Q: The target is coenzyme PQQ synthesis protein D (PqqD) from Actinomycetes.

Target sequence: MTFALSPDVSITDVGDGMVLLDERGGRYFQLNETGALVLRRVLAGVAVDAVVAELRDRHPDAAGRVADDVSGIIDSLCAAEVVVR

Starting minibinder sequence: GEEIEIGIEMRELDEAEEEVKEFLREVKEELEDEERKEEVEEIIELVEVEFEGMSPKQRVVFAVKLFNYVKKAAKEGGEITREGLDDILEEVLQ

Computed backbone of the complex, before any changes:
Amino acid sequence: MTFALSPDVSITDVGDGMVLLDERGGRYFQLNETGALVLRRVLAGVAVDAVVAELRDRHPDAAGRVADDVSGIIDSLCAAEVVVR
Amino acid sequence: GEEIEIGIEMRELDEAEEEVKEFLREVKEELEDEERKEEVEEIIELVEVEFEGMSPKQRVVFAVKLFNYVKKAAKEGGEITREGLDDILEEVLQ
């Protein structure tokens, strides 16, 4: 599955996280460091399952909720129409 | 937080400046040192001026950097200073 930013959305790194600016919608989205990692990977074409595996390896204490959290942030960005699949 | 969290927050672009200024006013009101209150007030005034000259992208980056700065200071007991604001401005306006 391939993901892309909506045409009018831009990304800017801020600290260890990032900001998605949706000027047309009059909104912006702040992603923390882990959220930014997820988005960068999926926009680069990394499969969602591989992103989940990477985060589980980095954070064994959170492994049980990583898949849901990754799906949740992707679904939220798609529902807001700042990411398209 | 101290636990991993995959986080996203949505905010309205039109409200970015006022939300940051209100946060700064809250910090100012909790201070007891008059010199520190005056320094935070000067920061609020500069924020107003700088927002006027910024593009939408600059406004968002500036607001997010300010939120992060103020939250870190409040959480860790640090100071909000003119020097800290100037550093943020350099990063935004570069």

All structures and outcomes here are computational predictions, with no experiment to confirm them.

What does Pro56Leu do in the binder's third helix?

A: Predicted binding is unchanged. Leucine rests against the target's Glu23 just as proline does, and its longer side chain finds no new partner. The starting design remains the parent, the design on which the next swap is made.

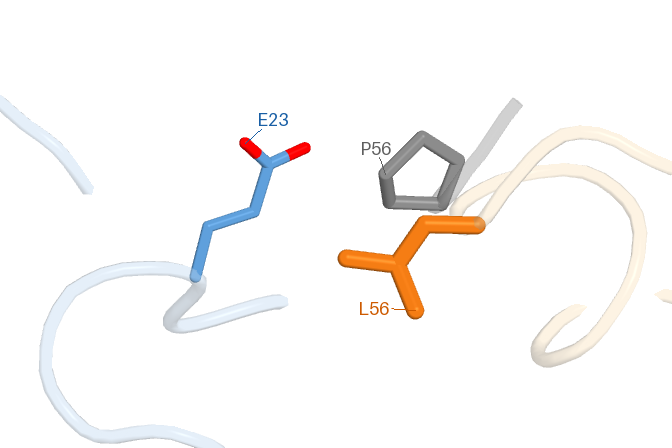
Pro56Leu beside the target's Glu23, with the old side chain in gray, the new one in orange and target residues in blue. Only one of the repeated predictions is pictured each time, with dashes for its possible hydrogen bonds; only those that persist from model to model count as bonds in the text.

Q: What about Leu13Met + Val64Ser, in the first and third helices?

A: The predicted effect is neutral, so the parent stays. Methionine keeps leucine's contacts with the target's Leu21 and Gly26, including a backbone hydrogen bond to Gly26, and also reaches Glu23 and Arg27. Valine touches the target's Val14, Val19, Tyr28 and Gln30, whereas the small, polar serine keeps only Val14. A gain may offset a loss, or both swaps may matter little.

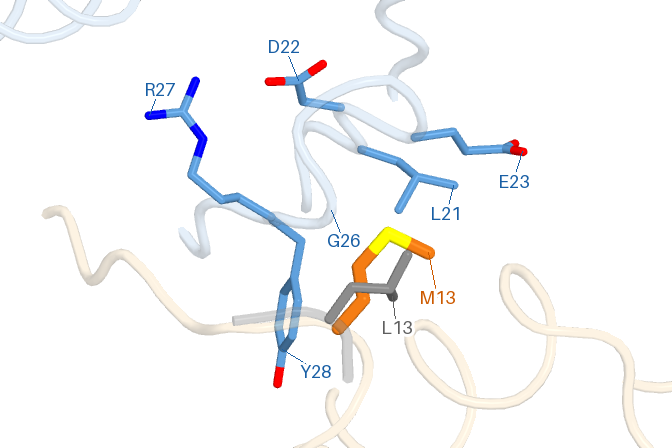
Leu13Met among the target's Leu21, Glu23, Gly26 and Arg27.

Q: And Val64Arg alone?

A: This is expected to be a weaker binder and is dropped. Arginine still meets the target's Val14, Val19 and Tyr28 and forms a hydrogen bond to Gln30. New hydrogen bonds appear nearby too, but the binder's Arg11 loses its own bond to Gln30, and two other contacts lapse. A long, charged side chain probably suits this largely hydrophobic patch less well than compact valine.

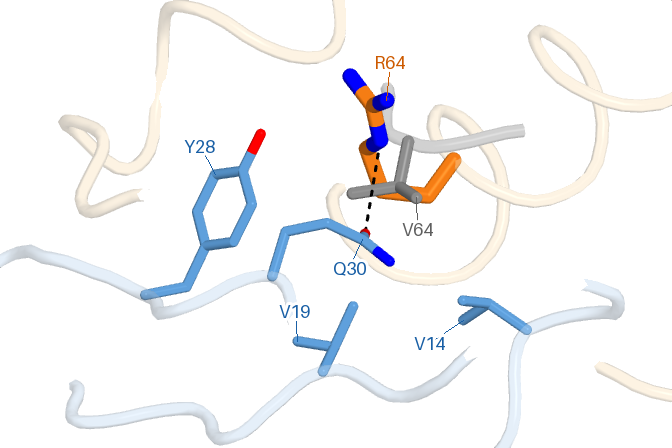
Val64Arg with the target's Val14, Val19, Tyr28 and Gln30.

Q: How does Glu9Gln fare in the binder's strand?

A: It makes no appreciable difference to predicted binding and is not kept. Both residues pair with the target's Gln30 through a backbone hydrogen bond, which needs no particular side-chain charge.

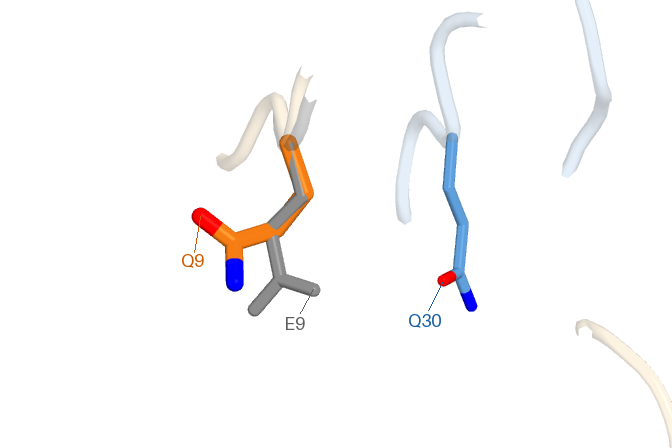
Glu9Gln next to the target's Gln30.

Q: What happens with Leu13Tyr?

A: The swap is predicted to diminish binding, so leucine stays. Tyrosine preserves the contacts with the target's Leu21 and Gly26 and adds Arg27 and Tyr28. Meanwhile, the hydrogen bond from the binder's Arg11 to the target's Gln30 disappears, as do contacts with the target's Thr12 and Val19. The rigid ring may be harder to accommodate than leucine or flexible methionine, even though it touches more residues than leucine.

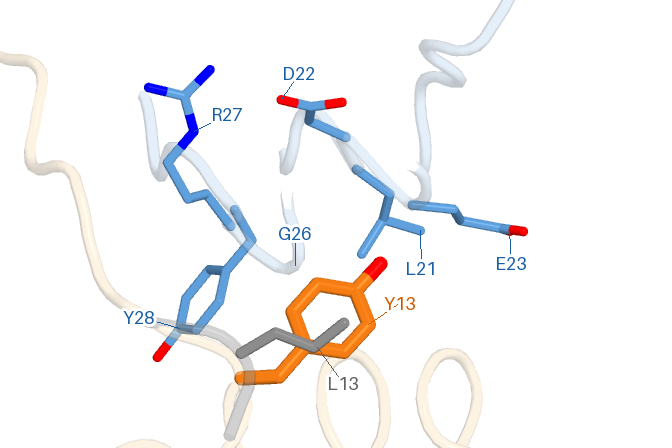
Leu13Tyr among the target's Leu21, Gly26, Arg27 and Tyr28.

Q: What comes of Ile6Leu + Lys65Phe, in the N-terminal loop and third helix?

A: The pair gives a poorer predicted binder and is discarded. Leucine retains isoleucine's contacts with the target's Thr34, Asp69, Val70 and Ile73 but misses Val38, and the binder's Ile8 loses touch with the target's Ile73. Phenylalanine, like lysine, meets only the target's Val14. Looser packing around the loop could be responsible, but neither swap can be singled out.

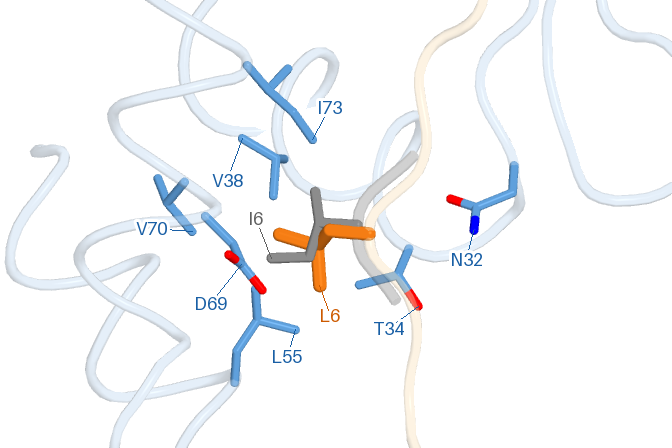
Ile6Leu near the target's Thr34, Val38, Asp69, Val70 and Ile73.

Q: And Glu3Ile + Arg11Pro, in the loop and strand?

A: Predicted binding is sharply reduced, and the parent stands. The binder can no longer be placed reliably, so only the old contacts offer clues. Glu3 just grazes the target's Arg65, while Arg11 lies against the target's Tyr28, pairs with its backbone and hydrogen-bonds to Gln30. Proline lacks an amide hydrogen and fits strands poorly, making it the likelier cause, though its effect is not isolated.

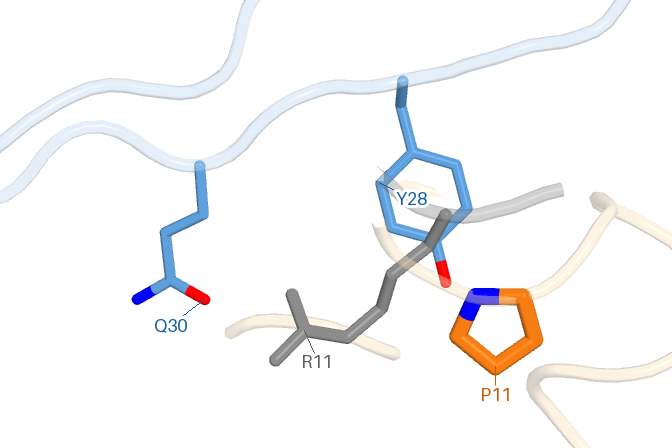
Arg11Pro with the target's Tyr28 and Gln30.

Q: What does Val60Ala do in the third helix?

A: It is predicted to boost binding, and this design becomes the parent. Valine touches the target's Val19 and Tyr28, while alanine keeps only Tyr28, so added contact at this position is not the explanation. The smaller side chain may let the helix settle more comfortably against the target's sheet, and alanine also favors a helix more than valine does.

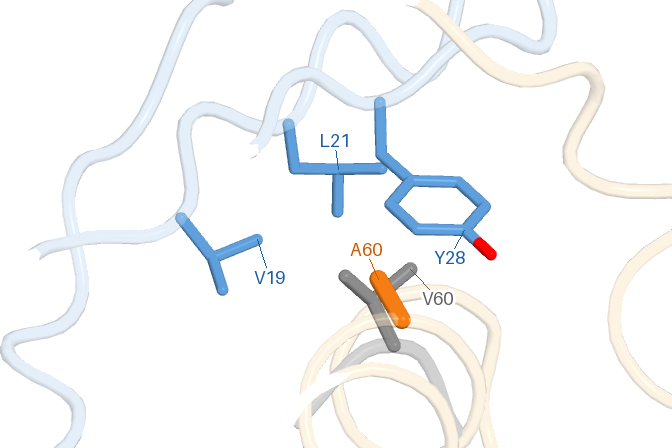
Val60Ala facing the target's Val19, Leu21 and Tyr28.

Q: How about Lys57Leu, a turn earlier in that helix?

A: Predicted binding holds steady, and lysine stays. Its long side chain lies against the target's Thr12 and Leu21, whereas leucine reaches only Leu21. Neither the positive charge nor the Thr12 contact appears essential.

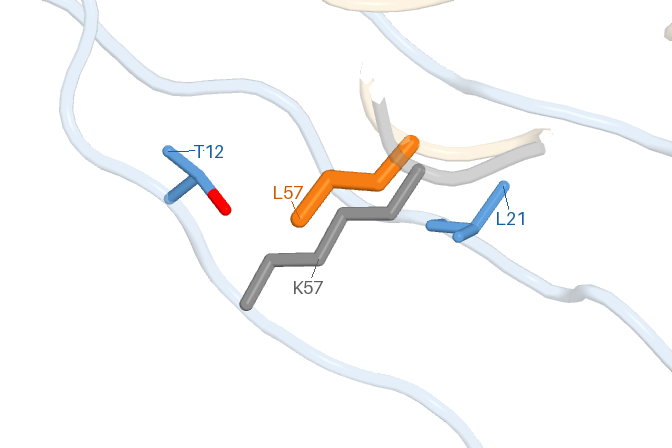
Lys57Leu beside the target's Thr12 and Leu21.

Q: What follows from Glu12Lys + Ala16Phe, in the strand and first helix?

A: The predicted effect is strongly negative, so neither is kept. Glu12 only brushes the target's Gly26, Arg27 and Tyr28, and lysine brushes just the first two. Phenylalanine contacts the target's Tyr28, as alanine does. These similar contacts leave the drop unexplained. A bulky ring could crowd Tyr28, or the reversed charge could be unwelcome near Arg27.

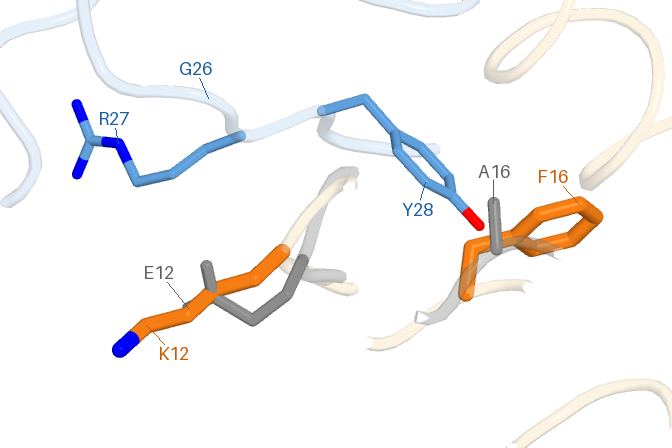
Glu12Lys + Ala16Phe around the target's Gly26, Arg27 and Tyr28.

Q: And Ile6Lys, back in the loop?

A: Predicted binding is about the same, and the parent stays. Lysine gives up isoleucine's packing against the target's Thr34, Asp69, Val70 and Ile73, and makes only a backbone hydrogen bond to Asn32. Neighboring loop residues also lose polar links to the target's Arg65 and Asn32. The contacts do not explain why this costs so little, but they caution against treating Ile6 as indispensable.

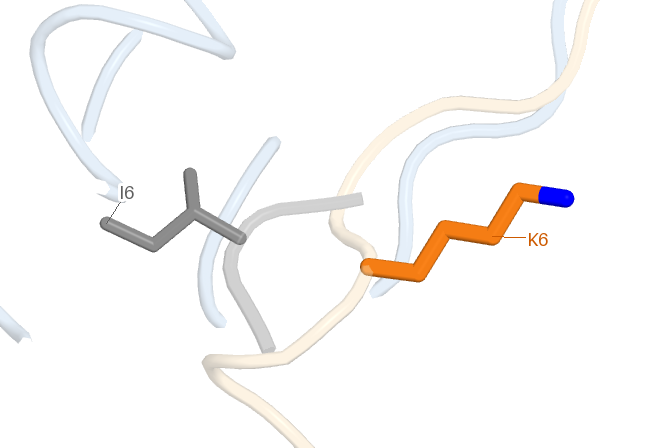
Ile6Lys, with the old binder laid onto the new pose and no target residue close enough to be drawn.

Q: What do Gly7Glu + Lys65Glu do, in the loop and third helix?

A: Together they make a better predicted binder, and both pass into the parent. Glu7 keeps glycine's backbone hydrogen bonds to the target's Asn32 and adds side-chain packing against it. Glu65 rests on the target's Val14, which lysine only skims in the outgoing parent. The binder's Glu3 loses a salt bridge to the target's Arg65. Closer packing at either site, or a less flexible loop, could account for the gain, but the credit cannot be divided.

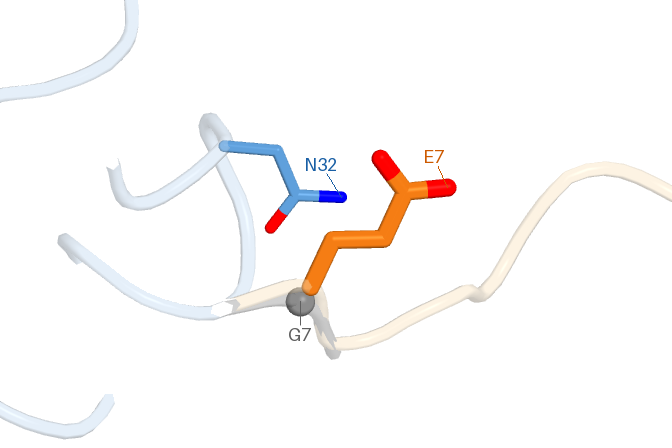
Gly7Glu against the target's Asn32.

Q: What about Glu12Ile?

A: This leaves predicted binding where it is, and glutamate is retained. Both side chains make only glancing contact with the target's Gly26, Arg27 and Tyr28. The position seems peripheral and evidently does not require a negative charge.

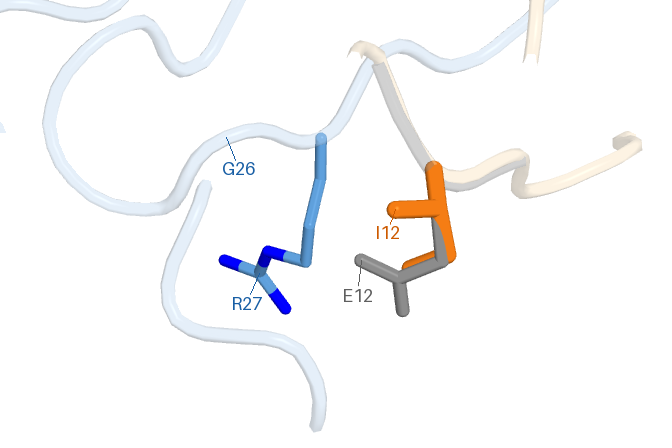
Glu12Ile near the target's Gly26 and Arg27.

Q: How does Glu5Asn + Ala60Lys turn out?

A: It is expected to be a much weaker binder and is set aside. No dependable bound arrangement emerges. In the parent, Glu5 bonds to the target's Asn32 through its backbone, which asparagine could in principle also do, and Ala60 sits against the target's Tyr28. A long, charged lysine where shrinking valine helps is the more plausible cause, although the pair cannot prove it.

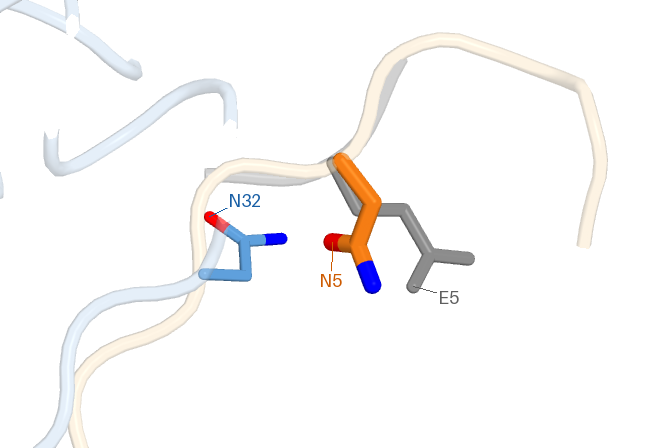
Glu5Asn beside the target's Asn32.

Q: And Ala60Gln by itself?

A: Predicted binding is greatly reduced, so alanine remains. Alanine's contact with the target's Tyr28 gives way to a complex too uncertain to interpret. An uncharged substitution at this position is thus enough to cause a large loss. Taken with the valine and lysine results, this suggests a tight, nonpolar space best suited to a very small side chain.

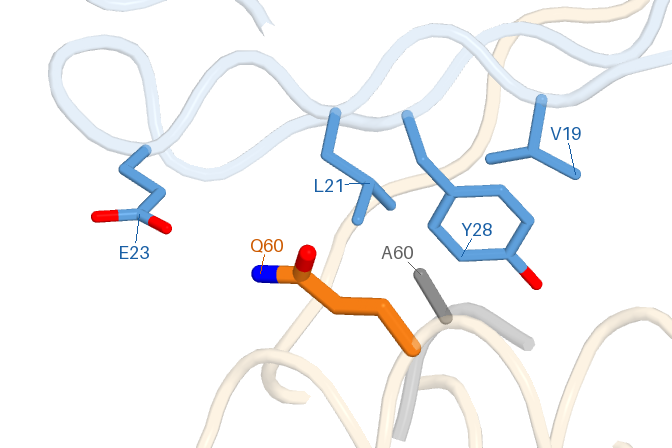
Ala60Gln with the target's Val19, Leu21, Glu23 and Tyr28.

Q: What does Ile4Tyr do in the loop?

A: Predicted binding is improved, and the swap joins the parent. Tyrosine keeps isoleucine's contacts with the target's Thr34, His59 and Ala62, extends to Arg65, Val66 and Asp69, and hydrogen-bonds to Asp69. The binder's Glu5 also gains a backbone hydrogen bond to the target's Thr34 and a salt bridge to its Arg65. A broad ring with a polar tip seems well matched to this mixed surface and may steady the adjoining loop.

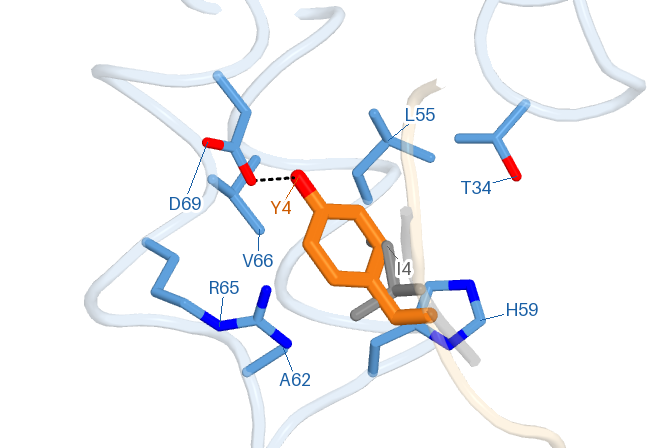
Ile4Tyr among the target's Thr34, His59, Ala62, Arg65, Val66 and Asp69.

Q: And Glu9Lys + Glu65Met?

A: The predicted effect is negligible, and the parent is retained. Lys9 preserves the backbone hydrogen bond to the target's Gln30, and Met65 takes over glutamate's contact with the target's Val14. Neither position appears to depend on a negative charge, although opposing effects could cancel.

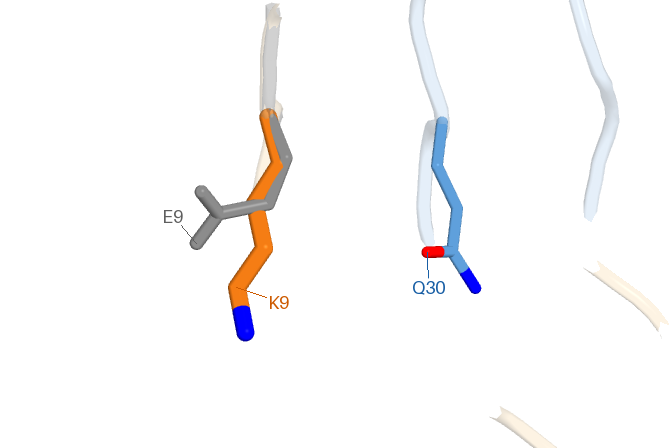
Glu9Lys next to the target's Gln30.

Q: Which design comes out best overall?

A: The one carrying Ile4Tyr + Gly7Glu + Val60Ala + Lys65Glu. It is expected to be a far stronger binder than the starting design, and its interface is modelled with confidence.

Final sequence: GEEYEIEIEMRELDEAEEEVKEFLREVKEELEDEERKEEVEEIIELVEVEFEGMSPKQRAVFAVELFNYVKKAAKEGGEITREGLDDILEEVLQ

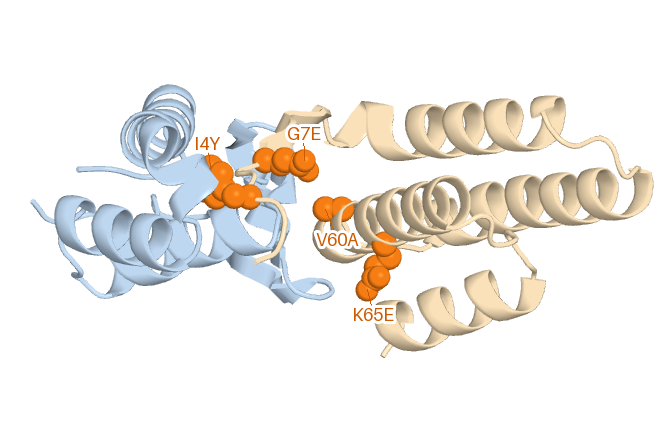
The whole final complex, with the target in pale blue, the binder in pale orange and side chains that differ from the start as orange spheres.

Q: What does this target want from a binder?

A: The predictions favor an extended segment whose backbone pairs with the target's Gly26, Tyr28, Gln30 and Asn32, using binder positions 13, 11, 9 and 7 respectively. Along it, the binder's Ile8 supplies hydrophobic packing against the target's Phe29, Leu31, Ile73 and Leu77, and Met10 lies against Arg27 and Phe29, though neither is varied here. At binder position 4, tyrosine is favored for covering the target's helical surface and bonding to Asp69. Glutamate at 7 is supported only together with glutamate at 65.

Against the target's sheet, the predictions favor modest, nonpolar side chains on the binder: alanine at 60 facing the target's Tyr28, valine over arginine at 64, and leucine over tyrosine at 13. Binder positions 9, 56 and 57 accept the alternatives tried, while 6 tolerates lysine and 12 tolerates isoleucine.

The clearest thing to avoid is a long polar side chain at binder position 60. Proline at 11 and the combination of lysine at 12 with phenylalanine at 16 also look risky, though each comes from a paired step. Throughout, a side chain's fit appears to matter more than how many target residues it touches.